A phenylalanine on a loop of our target, a CENP-V/GFA domain-containing protein, lies against an isoleucine, a methionine and a tyrosine of the 66-residue minibinder we start from. Every structure and binding outcome here is computed, and none comes from a measurement.

Here is the target: MPDLPATGSCRCGALQVEVSAPPIMTAACHCRGCQKMSASAFSLTAMVPARGFRVVSGTPVQGGIKGPVCSHFHCAACFAWVFTRITGMEDLVNIRPVMFDRPAWCEPFIETLCAEKLPWFTTPARHHFDGFPPEDRFAGLMAEFADAMAGRL

And here is the starting binder: GLTAAQKIKGTAPFILAMGGEEYLFEQIKKEKKKLSKKEREEFMKELIEHFSKKHPEFLKELLKRQ

That phenylalanine is target F132. Nearby, the binder's first helix sets F14 against target I110, P133 and F138, while the backbone of binder A17 hydrogen-bonds to target N94. From the second helix, binder E21 reaches the target stretch from G67 to C70. Each mutant is built on the running best, initially this design.

We begin in the first helix with L16I/A17M, and predicted binding is about unchanged. Position 16 only grazes the target either way. Methionine 17 keeps alanine's contact with target M89 and adds M47, L92 and F138, but the extra hydrophobic contact brings the pair no clear benefit, and neither swap is kept.

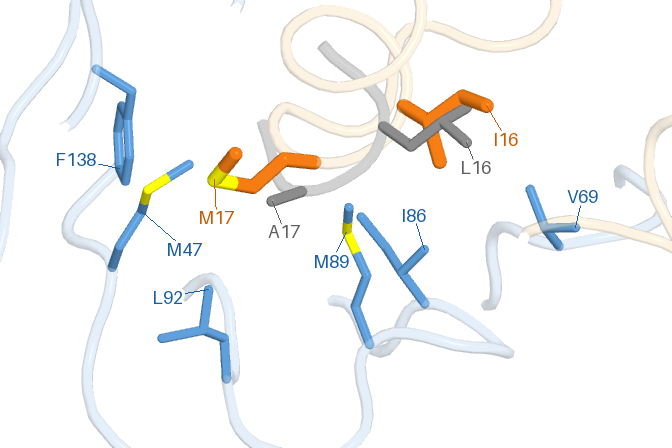
L16I/A17M near target M47, M89, L92 and F138, with old side chains gray, new ones orange and target residues blue. Here and below, any dashes link polar atoms that lie close in one sampled model; some don't hold up in repeat predictions, and the text doesn't count them.

I15T/G20E/E57A also leaves predicted binding about level. Threonine 15 still meets target F132, glutamate at loop position 20 reaches target C29 and F132, and position 57 in the fourth helix trades target T87 for P68. We stay with the starting design.

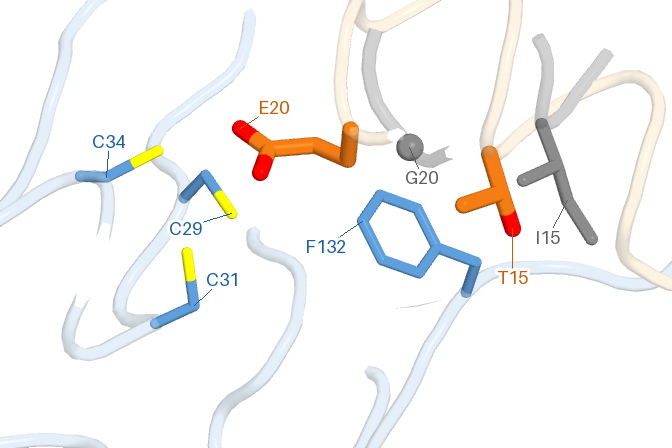
I15T/G20E with target C29, C31, C34 and F132.

The mutant P13L/F14Y/A17L is predicted to bind more weakly. Both leucines gain contact with target F138, while tyrosine 14 gives up target I110 for F132 and L141. A hydroxyl may be costly among such nonpolar neighbours, but we cannot separate the three swaps.

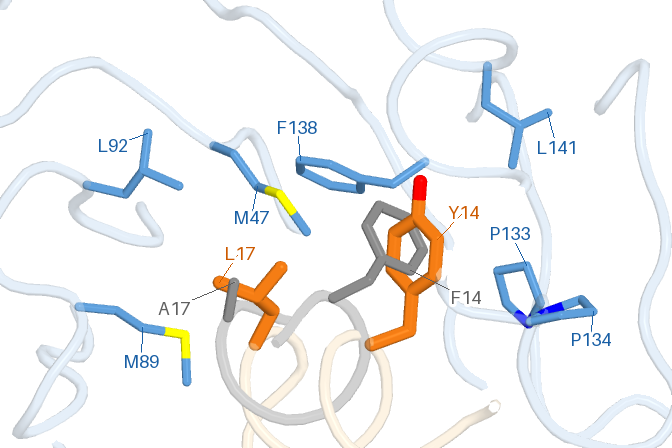
F14Y/A17L among target M47, M89, P133, F138 and L141.

With G20V, the binder is predicted to bind more tightly. Glycine only brushes target F132, whereas valine rests against it. The pose shifts, bringing binder T11 to that same residue and giving binder G10 a backbone hydrogen bond with target E135, while binder H55 leaves target G88 and M89. Better nonpolar cover for the ring plausibly helps. This becomes the running best.

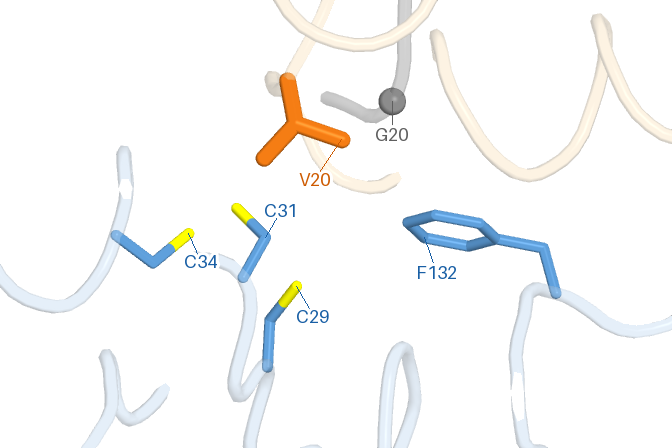
G20V beside target C29, C31, C34 and F132.

Next is Q6E/T11I/F14W, whose predicted binding is much weaker. Position 6 has no lasting target contact before or after, and isoleucine 11 largely loses threonine's contact with target F132. Tryptophan 14 reaches more of the target than phenylalanine and hydrogen-bonds to the backbone of target P134, so added contacts are no guarantee of a better design.

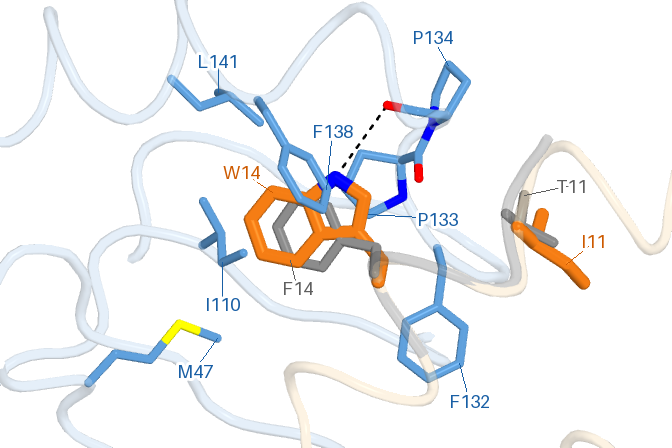
T11I/F14W with target M47, I110, F132, P134 and F138.

P13F on its own is predicted to bind far more weakly. Proline lies against target E135, and phenylalanine turns instead to target M89 and F138. Those look like suitable partners for a ring, so the contacts do not readily explain the drop.

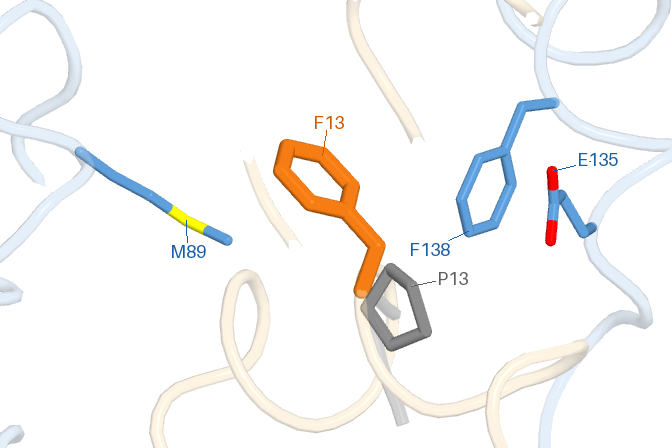
P13F with target M89, E135 and F138.

In the fourth helix, F58V makes predicted binding much weaker. The phenylalanine has no consistent target contact, and valine merely skims target F138. Perhaps the large ring supports the binder's own fold, though the interface cannot tell us that.

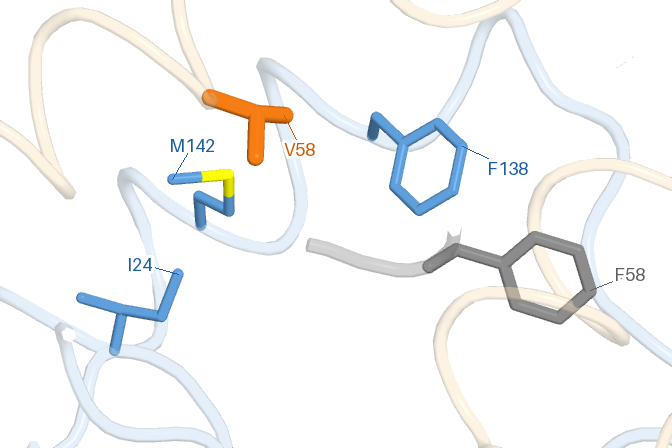
F58V, with the old binder laid onto the new pose, near target I24, F138 and M142.

For P13D/V20A/F58M, predicted binding is again far weaker. Aspartate 13 puts a negative charge near target E135, where we would expect repulsion. Alanine 20 offers target F132 less surface, methionine 58 meets target V69, and in the shifted pose binder T11 and E22 lose target F132 and I65, respectively. Any of these could contribute.

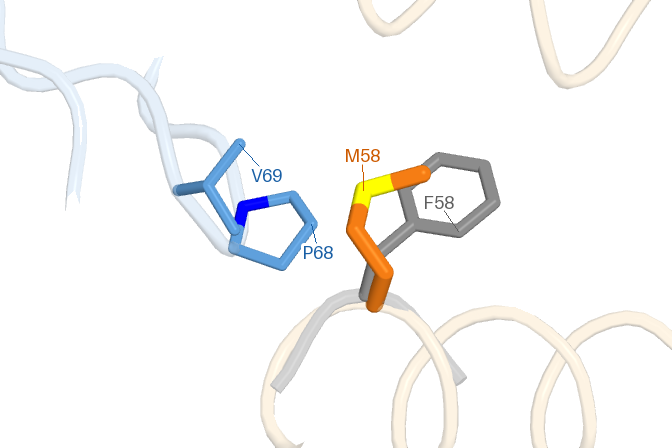
F58M beside target P68 and V69.

T11I/P13V/E21K is predicted to bind much more weakly. This binder cannot be placed reliably, so we have only the old contacts to reason from. In the running best, E21 hydrogen-bonds to the backbone of target V69 and C70. A lysine side chain cannot accept such bonds, which makes it a suspect, although two other swaps come with it.

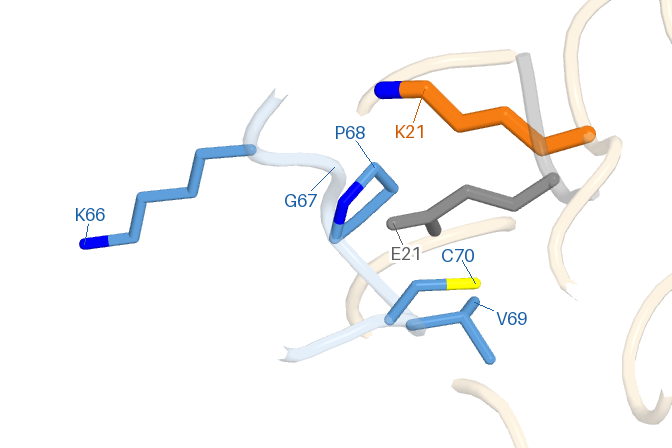
E21K with target K66, G67, P68, V69 and C70.

Now take E21S/K29R/H55Y, where predicted binding is far weaker and the pose is again uncertain. Binder K29 and H55 make no regular target contact in the running best, and serine is probably too short to replace glutamate's hydrogen bonds. Both mutants that remove E21 point the same way, but neither isolates it.

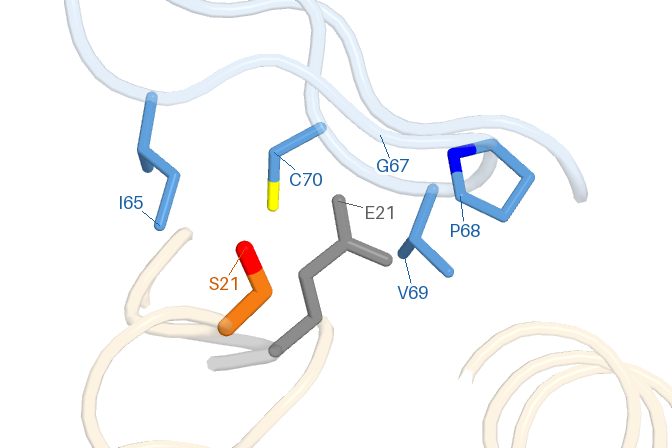
E21S with target I65, G67, P68, V69 and C70.

Q6E/E57L gives stronger predicted binding. Position 6 stays off the target, and leucine 57 lightly touches target P68 and T87, where glutamate has no stable contact in the running best. A nonpolar side chain may suit this edge, but such light contact explains little, and neither swap can take sole credit. Both join V20 in the running best.

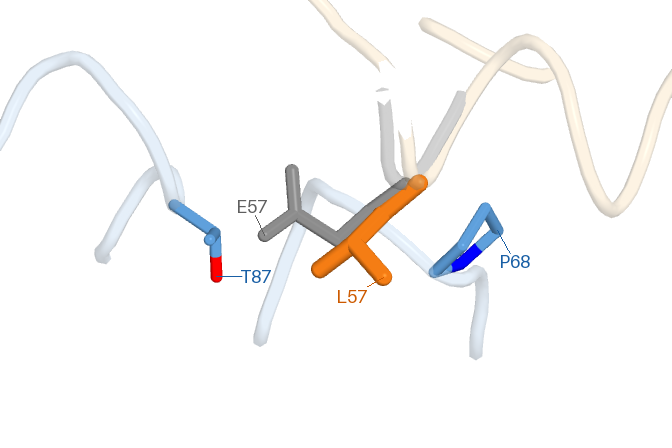
E57L near target P68 and T87.

On that background, F14W alone is predicted to bind more weakly. Tryptophan keeps phenylalanine's partners, adds target F132 and L141, and hydrogen-bonds to the backbone of target P134. But the pose moves: binder A17 leaves target M89 for F138, and binder E61 loses target P68. The larger ring may fit at the expense of contacts elsewhere.

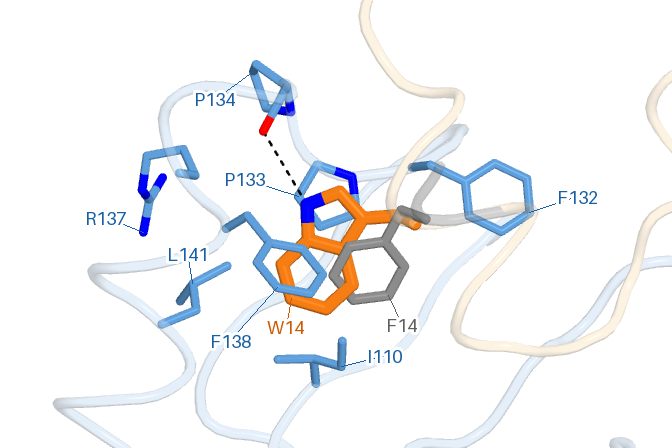
F14W among target I110, F132, P133, P134, F138 and L141.

Combining F14W/I15A/A17L also yields weaker predicted binding. Tryptophan again adds target F132 and L141, this time without the hydrogen bond. Leucine 17 holds target M89 and adds M47 and F138. Alanine 15 still touches target F132, though its smaller surface may be a cost.

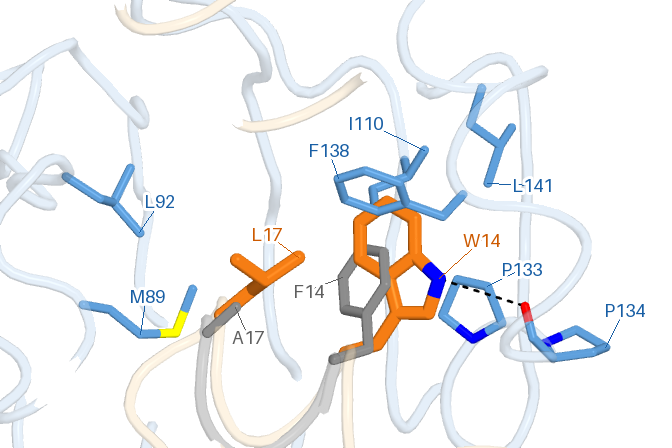
F14W/A17L with target M89, L92, I110, F138 and L141.

We return to P13F, and predicted binding is about the same as for the running best, so the swap is not kept. The ring reaches target M89 and F138 while now retaining E135, and binder E21 and F25 lose contact with target P68. Compare its large predicted penalty without Q6E/E57L: the effect of a swap can depend on its background.

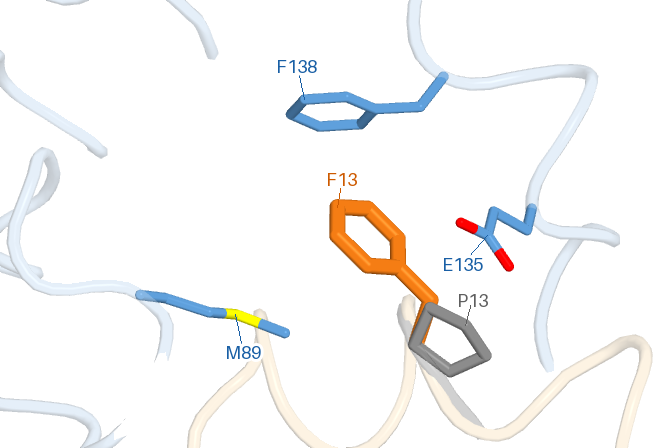
P13F beside target M89, E135 and F138.

With V20S/K32Y, predicted binding is weaker. Position 32, in the second helix, has no lasting target contact as either residue. Serine 20 still lies against target F132, but binder T11 loses that ring, even as binder E21 gains a hydrogen bond to the backbone of target G67. A small polar side chain probably covers the ring less well than valine, although we cannot rule out an effect of K32Y.

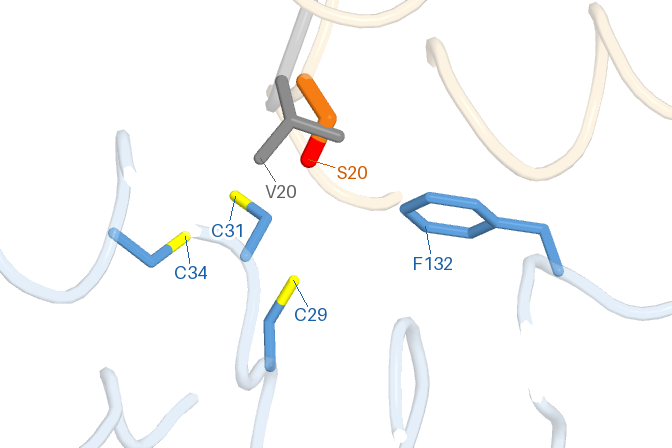
V20S with target C29, C31, C34 and F132.

The mutant P13F/F14W/A17L is predicted to bind more tightly and becomes the running best. Phenylalanine 13 keeps target E135 and adds M89 and F138. Tryptophan 14 adds target F132, L141 and the hydrogen bond to the P134 backbone. Leucine 17 keeps target M89 and N94 and gains F138 as well as M47, which binder M18 gives up. All three side chains now gather around target F138. Perhaps the two that hold target M89 steady the helix so that tryptophan can fit. The gain belongs to the combination, since neither P13F nor F14W helps alone and A17L is never tested alone.

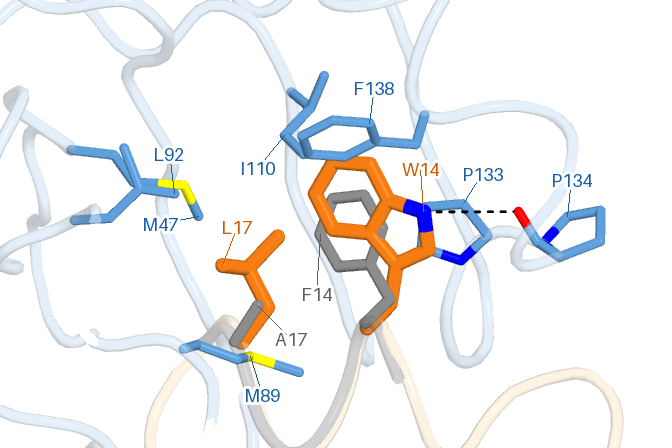
F14W/A17L among target M47, M89, I110, P133, P134 and F138.

That mutant is our best design overall. It carries Q6E/P13F/F14W/A17L/G20V/E57L, its interface is modelled with confidence, and it is predicted to bind far more tightly than the starting binder.

Here is its sequence: GLTAAEKIKGTAFWILLMGVEEYLFEQIKKEKKKLSKKEREEFMKELIEHFSKKHPLFLKELLKRQ

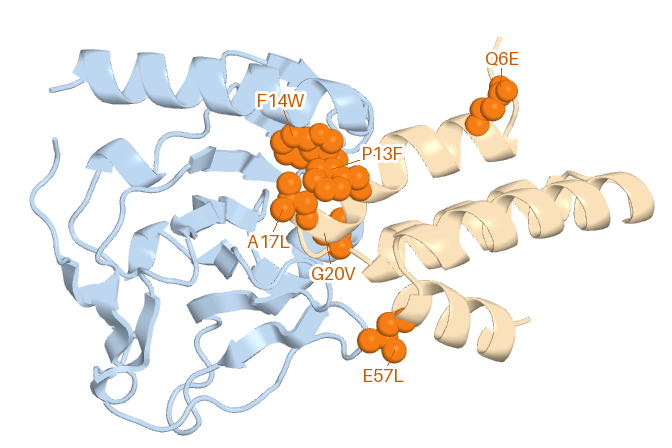
The final complex, with the target pale blue, the binder pale orange and the side chains that differ from the start as orange spheres.

So what does this target want from a binder? The predictions favor nonpolar cover for two of its phenylalanines. Target F132 is surrounded by binder T11, W14, I15, M18, V20 and Y23, and the clearest single gain is valine in place of glycine at position 20. Around target F138, they favor phenylalanine 13, tryptophan 14 and leucine 17 as a set, with the first helix also held by hydrogen bonds to target N94, P134 and E135.

They appear to favor glutamate at binder position 21, where it can hydrogen-bond to the backbone of target V69 and C70. At the edge, they favor leucine 57 near target T87 together with glutamate 6, and they favor keeping phenylalanine 58, although it has no regular contact with the target.

The predictions argue against valine at position 58 and against tryptophan 14 without both of its partners. Less firmly, because these swaps never come alone, they argue against replacing binder E21, putting isoleucine at position 11, shrinking valine 20, or setting an acidic side chain at position 13 beside target E135.